# An antibody Fv on the helical face of a HigA antitoxin

The binder covered a patch of helices and adjoining loops where acidic side chains lay beside hydrophobic ones. This surface belonged to a HigA family addiction module antidote protein from Alphaproteobacteria.

Target sequence: MPRTRTHPGEVLREEFMKPLNLSANALALALRVPATRIGDIIRTEKPRAVTADTAIRLARYFGTSPEFWLNLQSAYDLSCTLADRGAAIERDVRPRKEVAA

Starting Fv, heavy then light variable domain: VH: QVQLVESGGGLIQPGGSLRLSCAVSGFTNKRRHLTWVRQAPGKGLEWVSVIFFIEIEFYADSVVGRFTISRDNSKNTLYLQMNSLRAEDTAVYYCASYEFGSGGIRLLSYWGQGTLVTVSS VL: DIQMTQSPSTLSASVGDRVTITCRASQSIIFFKAWYQQKPGKAPKLLIYDADKLQSGVPSRFSGSGSGTEFTLTISSLQPDDFATYYCQQINGLGVSTFGQGTKVDIK

Predicted structure:
Amino acid sequence: MPRTRTHPGEVLREEFMKPLNLSANALALALRVPATRIGDIIRTEKPRAVTADTAIRLARYFGTSPEFWLNLQSAYDLSCTLADRGAAIERDVRPRKEVAA
Amino acid sequence: QVQLVESGGGLIQPGGSLRLSCAVSGFTNKRRHLTWVRQAPGKGLEWVSVIFFIEIEFYADSVVGRFTISRDNSKNTLYLQMNSLRAEDTAVYYCASYEFGSGGIRLLSYWGQGTLVTVSS
Amino acid sequence: DIQMTQSPSTLSASVGDRVTITCRASQSIIFFKAWYQQKPGKAPKLLIYDADKLQSGVPSRFSGSGSGTEFTLTISSLQPDDFATYYCQQINGLGVSTFGQGTKVDIK
């Protein structure tokens, strides 16, 4: 079983917000987004995806690239999908190029 | 008092492997990015790698695929596993810790004294 | 990788001189800018962060400025303790960084 990758909300909570003592409300105000968006992104259960809009705002605020956040989201989504549906997809979809021995 | 103490340097032949350690103490906030910066004799500083508290890692292009950064948060110790060593990897290796400044800026405020790695045939 | 080019590479100056060191980045991006001082056999010491903010305990004769792809370190009146090598750095919010090649400030 491939391991689930870290959600960008965990990175945001653990590596930025906690060390800065920055609440979800304070961050939402700084990013000009609803506080519920930040809360939903950083929650441990069923975290919401970071969209391109949010990634650009986080990048501007924290001095990252937008791609940092989006790549974390992609890796998380891929890892979750592989764990949940990977075996079924391998059974149902055959590779286009078959190599004859 | 914040202290970063590197160890594990030495002489190694090209193609060899070496593991550096950095003992970290004295921080009130243990959730710090930890980094390796190296300096070849008579040359400038080169950033090597950084690791998050939650163990996400970044590497310089010159070392990616050969070096592995890791940390043991229970021992407050940073590691650098160096494989496939080359003469160009000869340097003093510094352990350093980032500190947040205003606006979330990461500052290399704390440095160890370095450990020398010499790669020669 | 973003390249950082410092100028000059070496500089000869006298005590009391005003010294300016310039750093240019290969791209205009959102990175934080810092300056470090290093003396032989010692680890680097942070002087300036966020392009123009003075680190605690650093003398006020040190200052930084600049934006975009170019930023500078200025020593308003060089002192004997300031003969050292200076490095610029850009660093992002993740801690990924690049240093300039260094500027050695020697006594004239």

All structures and outcomes here were computed, and none was confirmed by experiment. Binder residues carry H: or L: for the heavy or light chain and are numbered sequentially along each, not by an antibody scheme. Residues without a prefix belong to the target. Each variant was built on the current lead, initially the starting design, and compared with it.

## The heavy-chain loops around Glu15

H:G101V replaced a CDR-H3 glycine that had no stable contact with the target. The predicted interaction was preserved. Valine found no partner either, and the swap was left behind.

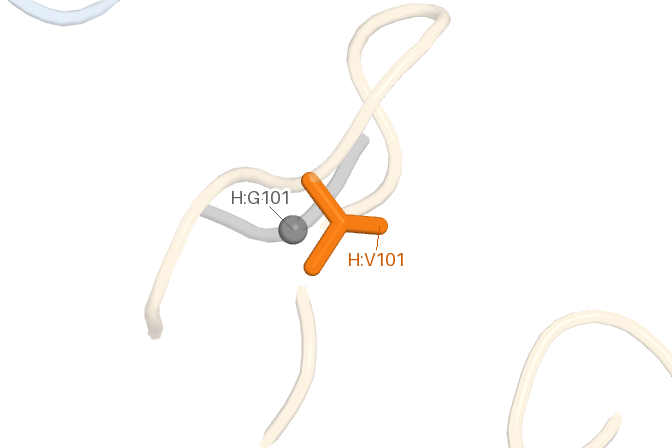
H:G101V, with no target residue near enough to draw; close-ups show old side chains in gray, new ones in orange and target residues in blue. These views use one predicted model apiece and draw its polar contacts as dashes; the description keeps to bonds found in a majority of the models.

H:F52H changed a CDR-H2 phenylalanine that rested against Val11, Glu15 and Phe68. Against the current lead, its predicted binding was judged far worse. The variant could not be placed reliably on the target. A smaller, more polar ring probably suited this largely hydrophobic spot poorly.

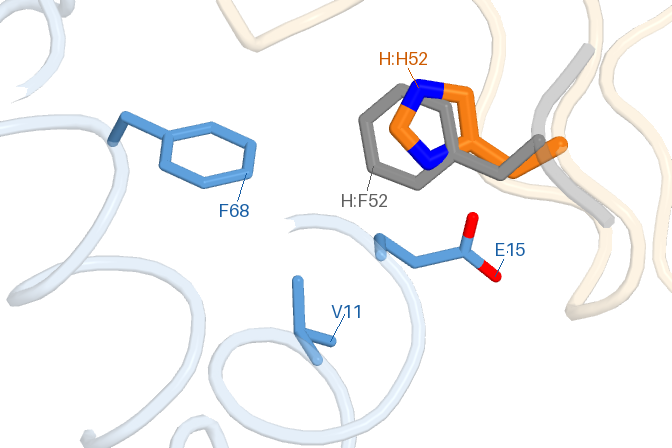
H:F52H beside Val11, Glu15 and Phe68.

H:H33R altered a CDR-H1 histidine that hydrogen-bonded to Glu15. The computed verdict was improvement, and this variant became the current lead. Arginine formed a salt bridge with Glu15 and a hydrogen bond to its backbone. Its longer reach and dependable positive charge likely suited the acidic site.

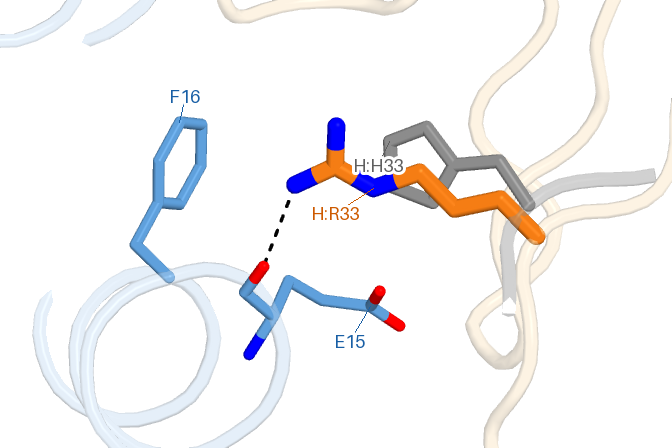
H:H33R beside Glu15 and Phe16.

## Both chains, from Pro19 to Ser65

H:F53S/L:L94E changed a CDR-H2 phenylalanine whose backbone bonded to Glu15 and a CDR-L3 leucine lying against Thr64 and Phe68. The pair appeared to improve predicted binding and was carried forward. H:Ser53 hydrogen-bonded to Glu15, while L:Glu94 kept the leucine's packing and added hydrogen bonds to the side chain and backbone of Ser65. These polar contacts may have outweighed losses that included the H:Arg33 salt bridge, but neither swap was tested alone.

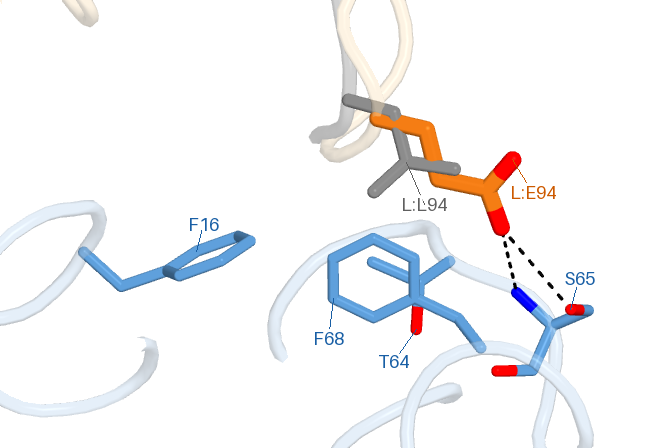
L:L94E among Phe16, Thr64, Ser65 and Phe68.

H:F52P/L:N92Y removed the ring packed against Glu15 and Phe68, along with a CDR-L3 asparagine that grazed Phe62 and Gly63. Relative to the current lead, it made the modelled interaction far weaker. No trustworthy binding position emerged. Proline may have both removed packing and strained CDR-H2, though the bulky tyrosine could also have contributed.

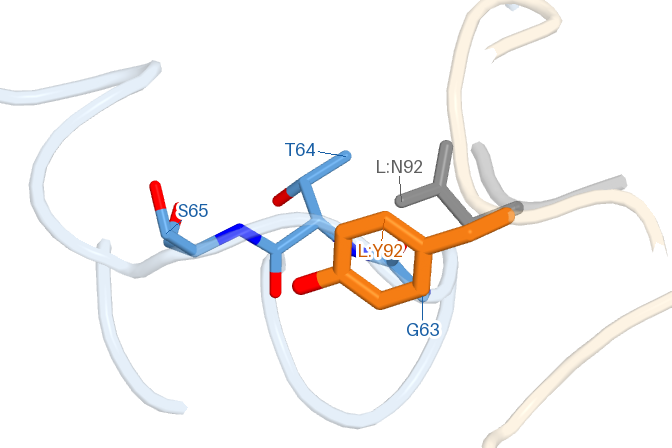
L:N92Y near Gly63, Thr64 and Ser65, with the variant laid onto the earlier design's pose.

H:G101I/L:K33L changed residues in CDR-H3 and CDR-L1, neither in steady contact with the target. The predicted interaction was strengthened, making this the current lead. H:Ile101 formed a backbone-to-backbone hydrogen bond with Pro19, H:Tyr98 settled against Pro19, and H:Phe100 reached Lys18. L:Leu33 made no lasting contact. CDR-H3 may have become better seated, but since the similar valine had done nothing at H:101 earlier, the light-chain swap could have mattered too.

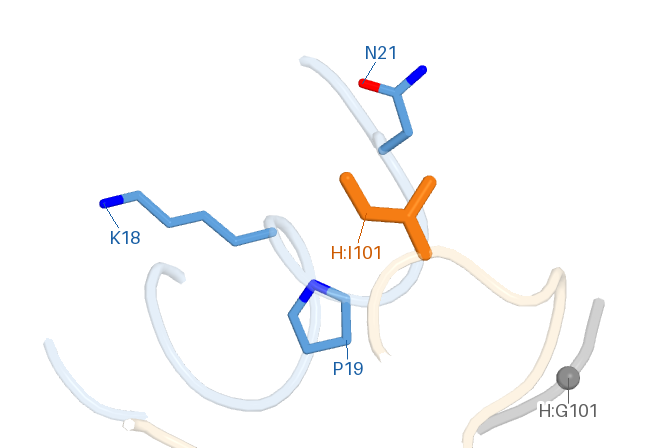
H:G101I near Lys18, Pro19 and Asn21, with the old binder laid onto the new pose.

## CDR-H2 and the Phe68 patch

H:F52H was tried again, now that the phenylalanine touched Glu15, Phe16 and Phe68. Its predicted binding was judged worse than the current lead's. Histidine retained only Phe68, and H:Arg31 lost its salt bridge to Glu14. The polar ring again seemed a poor substitute between the target's aromatic residues.

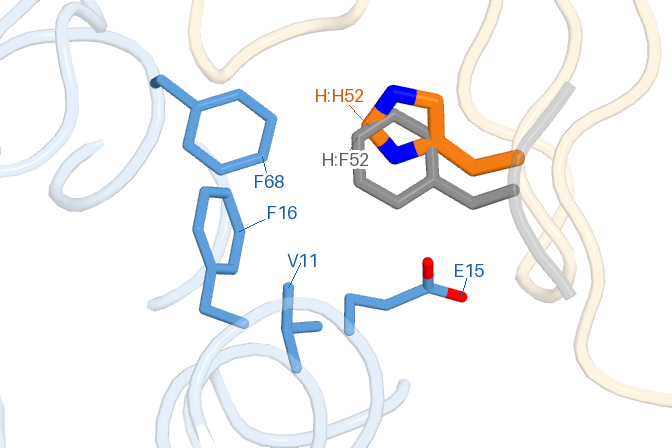
H:F52H among Val11, Glu15, Phe16 and Phe68.

H:F52H/H:I56V added a swap at the CDR-H2 isoleucine that covered Val11, Phe68 and Leu72. The computed verdict was severe impairment. Histidine touched only Glu15 and valine only Phe68, while H:Arg31 ended up near the like charge of Lys18. The drop exceeded that of histidine alone, suggesting that the isoleucine's extra reach mattered.

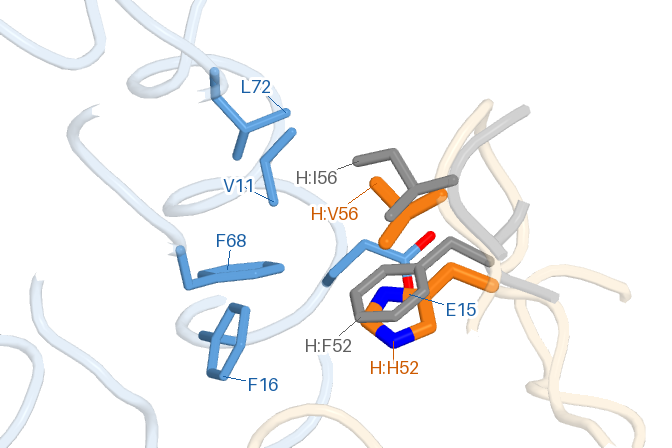
H:F52H/H:I56V with Val11, Glu15, Phe16, Phe68 and Leu72.

## The light-chain loops and the Pro19 edge

H:Y98G/L:G93F replaced the CDR-H3 tyrosine on Pro19 and a CDR-L3 glycine whose backbone bonded to that of Gly63. The pair appeared to impair predicted binding greatly. H:Gly98 lost contact and the binder shifted, although L:Phe93 kept the Gly63 bond and gained Ser65 and Phe68. Either the missing tyrosine or the added bulk may have unseated the Fv, so more local contacts did not mean a better design.

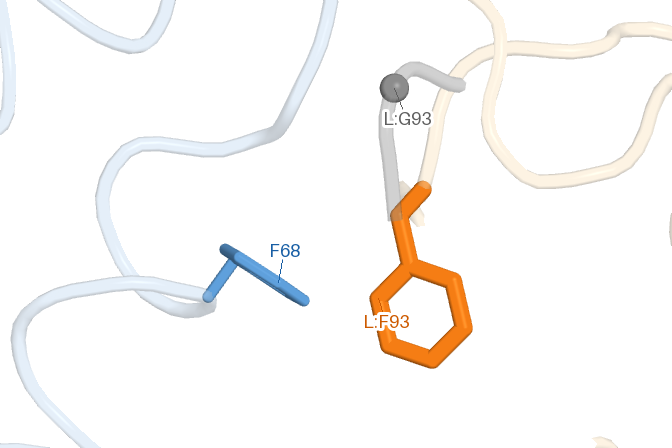
L:G93F beside Phe68, with the old binder laid onto the new pose.

L:F31N changed a CDR-L1 phenylalanine with no persistent target contact. It made the modelled interaction weaker than the current lead's. Asparagine also stayed clear of the target, and H:Tyr98 left Pro19. An indirect effect on loop shape was possible, but the contacts gave no clear explanation.

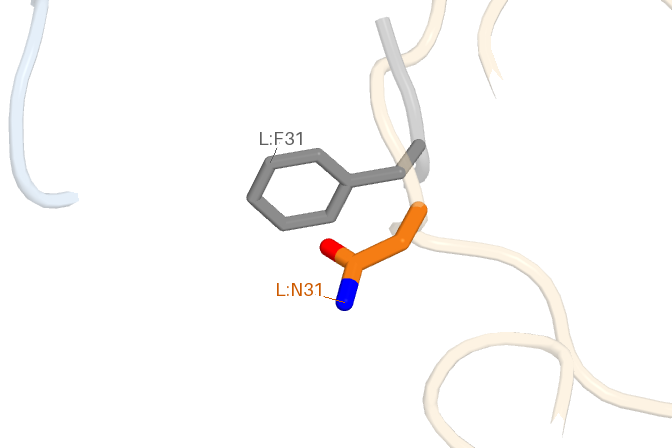
L:F31N, with no target residue close enough to draw.

L:A51T enlarged a CDR-L2 alanine that likewise had no steady partner on the target. The predicted interaction was weakened. Threonine gained none, while heavy-chain contacts with Glu10, Lys18 and Pro19 disappeared. How this swap acted on them was unclear.

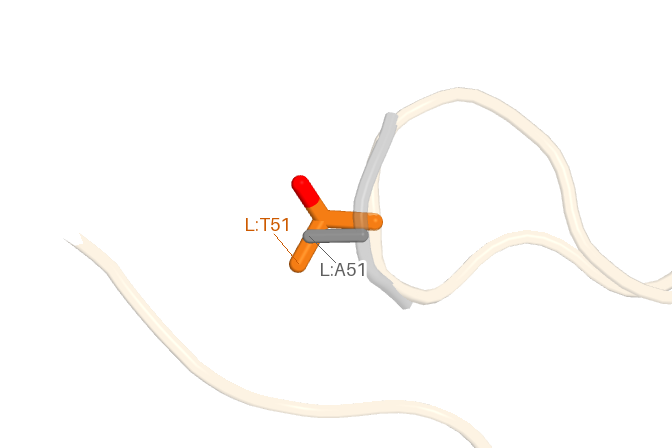
L:A51T, with the old binder laid onto the new pose and no target residue near enough to draw.

## The heavy chain's hydrophobic contacts

H:F52H/H:F100D replaced both the ring on Glu15, Phe16 and Phe68 and the CDR-H3 ring on Lys18 and Pro19. Its predicted binding was judged far worse. Histidine hydrogen-bonded to Glu15 and touched Phe68, but aspartate engaged nothing, despite the nearby lysine. Since histidine alone had cost less, the ring at H:100 probably supplied packing that a short, charged group could not.

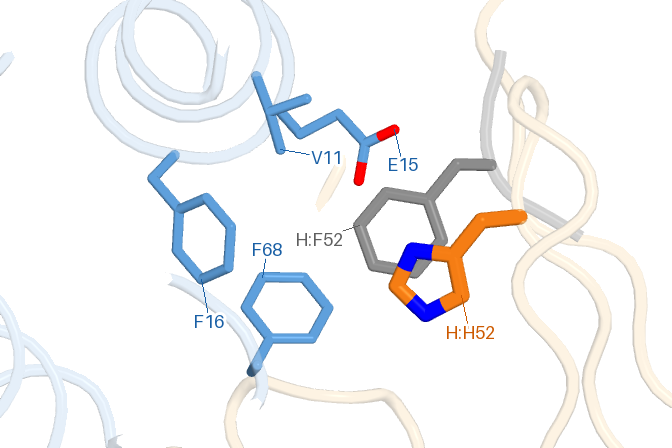
H:F52H among Val11, Glu15, Phe16 and Phe68.

H:E55G/H:I56V changed a CDR-H2 glutamate that brushed Arg5 and the isoleucine on Val11, Phe68 and Leu72. The computed verdict was impairment. Glycine made no stable contact, and valine only skimmed Thr6, Val11 and Leu72. Valine again looked too short, though glycine might also have loosened the loop.

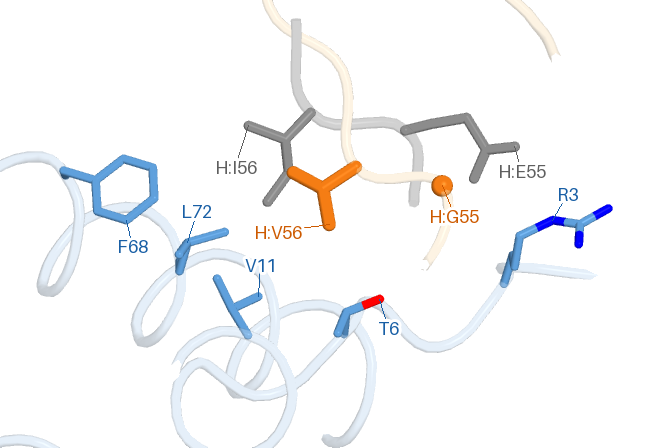
H:E55G/H:I56V near Thr6, Val11, Phe68 and Leu72.

H:I56M/H:I105W swapped that same isoleucine and another in CDR-H3 that lay against Phe16 and Leu20. The pair appeared to impair predicted binding. Methionine reached Thr6, Val11 and Leu72 but missed Phe68, tryptophan found no steady contact, and H:Arg31 lost both salt bridges. Shape seemed to matter beyond hydrophobicity, though the blame could not be divided.

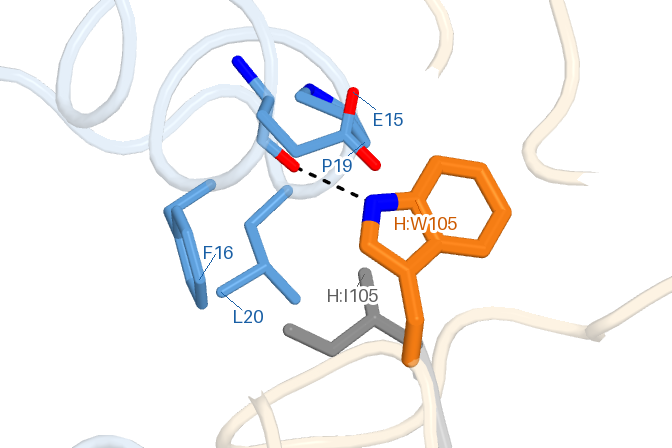
H:I105W near Glu15, Phe16, Pro19 and Leu20.

## The light chain along Arg60 to Ser65

L:N92H/L:G93D changed the asparagine that grazed Gly63 and the glycine bonded to its backbone. Relative to the current lead, it made the modelled interaction much weaker. Both new residues made only glancing contacts, and the backbone bond was gone. Both variants that replaced L:Gly93 had fared badly, suggesting little tolerance for a side chain there, but each carried another swap.

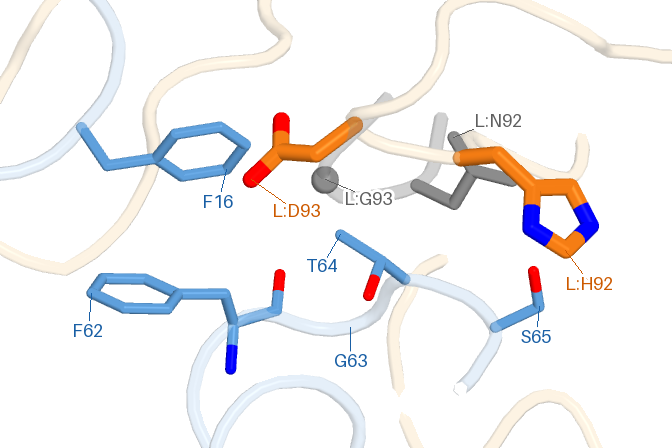
L:N92H/L:G93D near Phe62, Gly63, Thr64 and Ser65.

L:I30A shortened a CDR-L1 isoleucine at the fringe of Arg60. The predicted interaction was weakened. Alanine did not reach the target, and heavy-chain contacts with Glu10, Phe16 and Pro19 lapsed. So faint an original contact hardly explained the result; the isoleucine may have supported its loop.

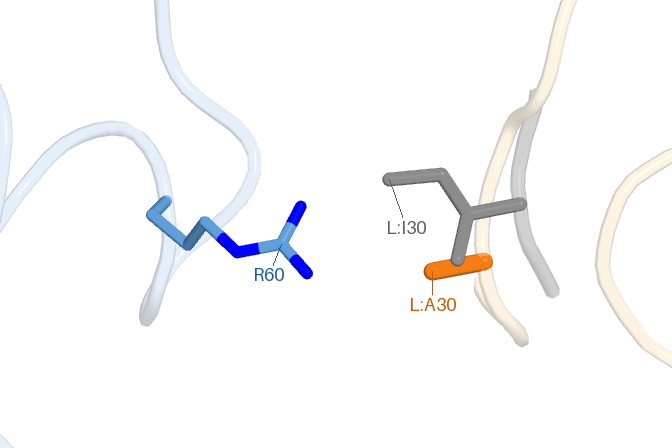
L:I30A beside Arg60.

## The rims of CDR-H2 and CDR-H3

H:E55M/H:F100Y replaced the glutamate near Arg5 and the phenylalanine on Lys18 and Pro19. Its predicted binding was judged far worse. Methionine had no steady partner, tyrosine kept only Pro19, and both H:Phe52 and H:Ile105 came off Phe16. The added hydroxyl or the lost negative charge may have disturbed the fit.

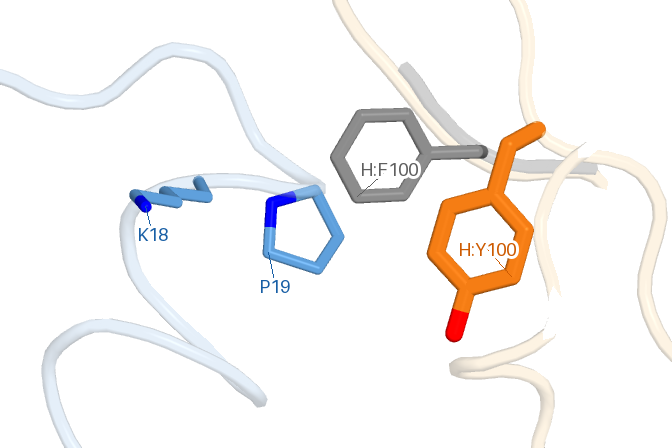
H:F100Y beside Lys18 and Pro19.

H:I54L/H:I101S changed the CDR-H2 isoleucine on Thr6 and the CDR-H3 isoleucine bonded to the Pro19 backbone. The computed verdict was essentially no change, so the current lead stood. Leucine packed against Glu10, Val11 and Glu15, with a backbone bond to Glu15, while serine lost contact. Gains may have offset losses. Alternatively, the contacts that vanished here (H:Arg31 with Glu10, H:Tyr98 with Pro19, H:Phe100 with Lys18) were dispensable, a reason for caution in blaming them for earlier setbacks.

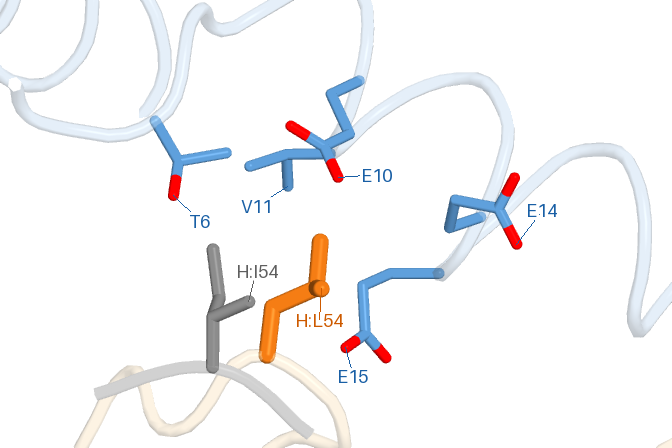
H:I54L among Thr6, Glu10, Val11, Glu14 and Glu15.

## What the target wants from a binder

The best design overall carried H:H33R/H:F53S/H:G101I/L:K33L/L:L94E. It was predicted to bind far better than the starting design, with moderate confidence in its interface.

Final sequence: VH: QVQLVESGGGLIQPGGSLRLSCAVSGFTNKRRRLTWVRQAPGKGLEWVSVIFSIEIEFYADSVVGRFTISRDNSKNTLYLQMNSLRAEDTAVYYCASYEFISGGIRLLSYWGQGTLVTVSS VL: DIQMTQSPSTLSASVGDRVTITCRASQSIIFFLAWYQQKPGKAPKLLIYDADKLQSGVPSRFSGSGSGTEFTLTISSLQPDDFATYYCQQINGEGVSTFGQGTKVDIK

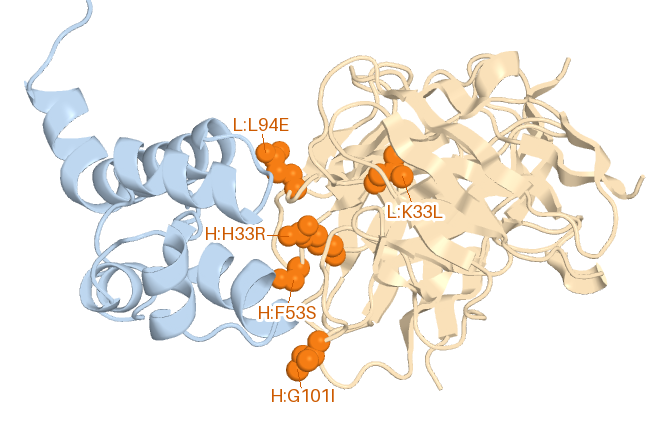
The whole final complex, with the target in pale blue, the binder in pale orange and side chains that differ from the start as orange spheres.

The predictions favored hydrogen-bond donors and positive charge facing the acidic helix: H:Arg33 and H:Ser53 at Glu15, with H:Arg31 bridging to Glu10 and Glu14. Across Val11, Phe16, Leu20, Phe68 and Leu72, they favored well-fitted hydrophobic side chains, above all phenylalanine at H:52, supported by isoleucines at H:56 and H:105. H:Tyr98 and H:Phe100 provided aromatic cover for Pro19. At the loop from Gly63 to Ser65, the preferred design used glycine at L:93 for a backbone bond and glutamate at L:94 to combine packing with hydrogen bonding.

The predictions argued against histidine at H:52 and against the tested swaps at L:30, L:31 and L:51, even though those positions hardly touched the target. On the less direct evidence of paired swaps, they also discouraged proline at H:52, shortening H:Ile56, enlarging H:Ile105, and replacing H:Phe100 or L:Gly93.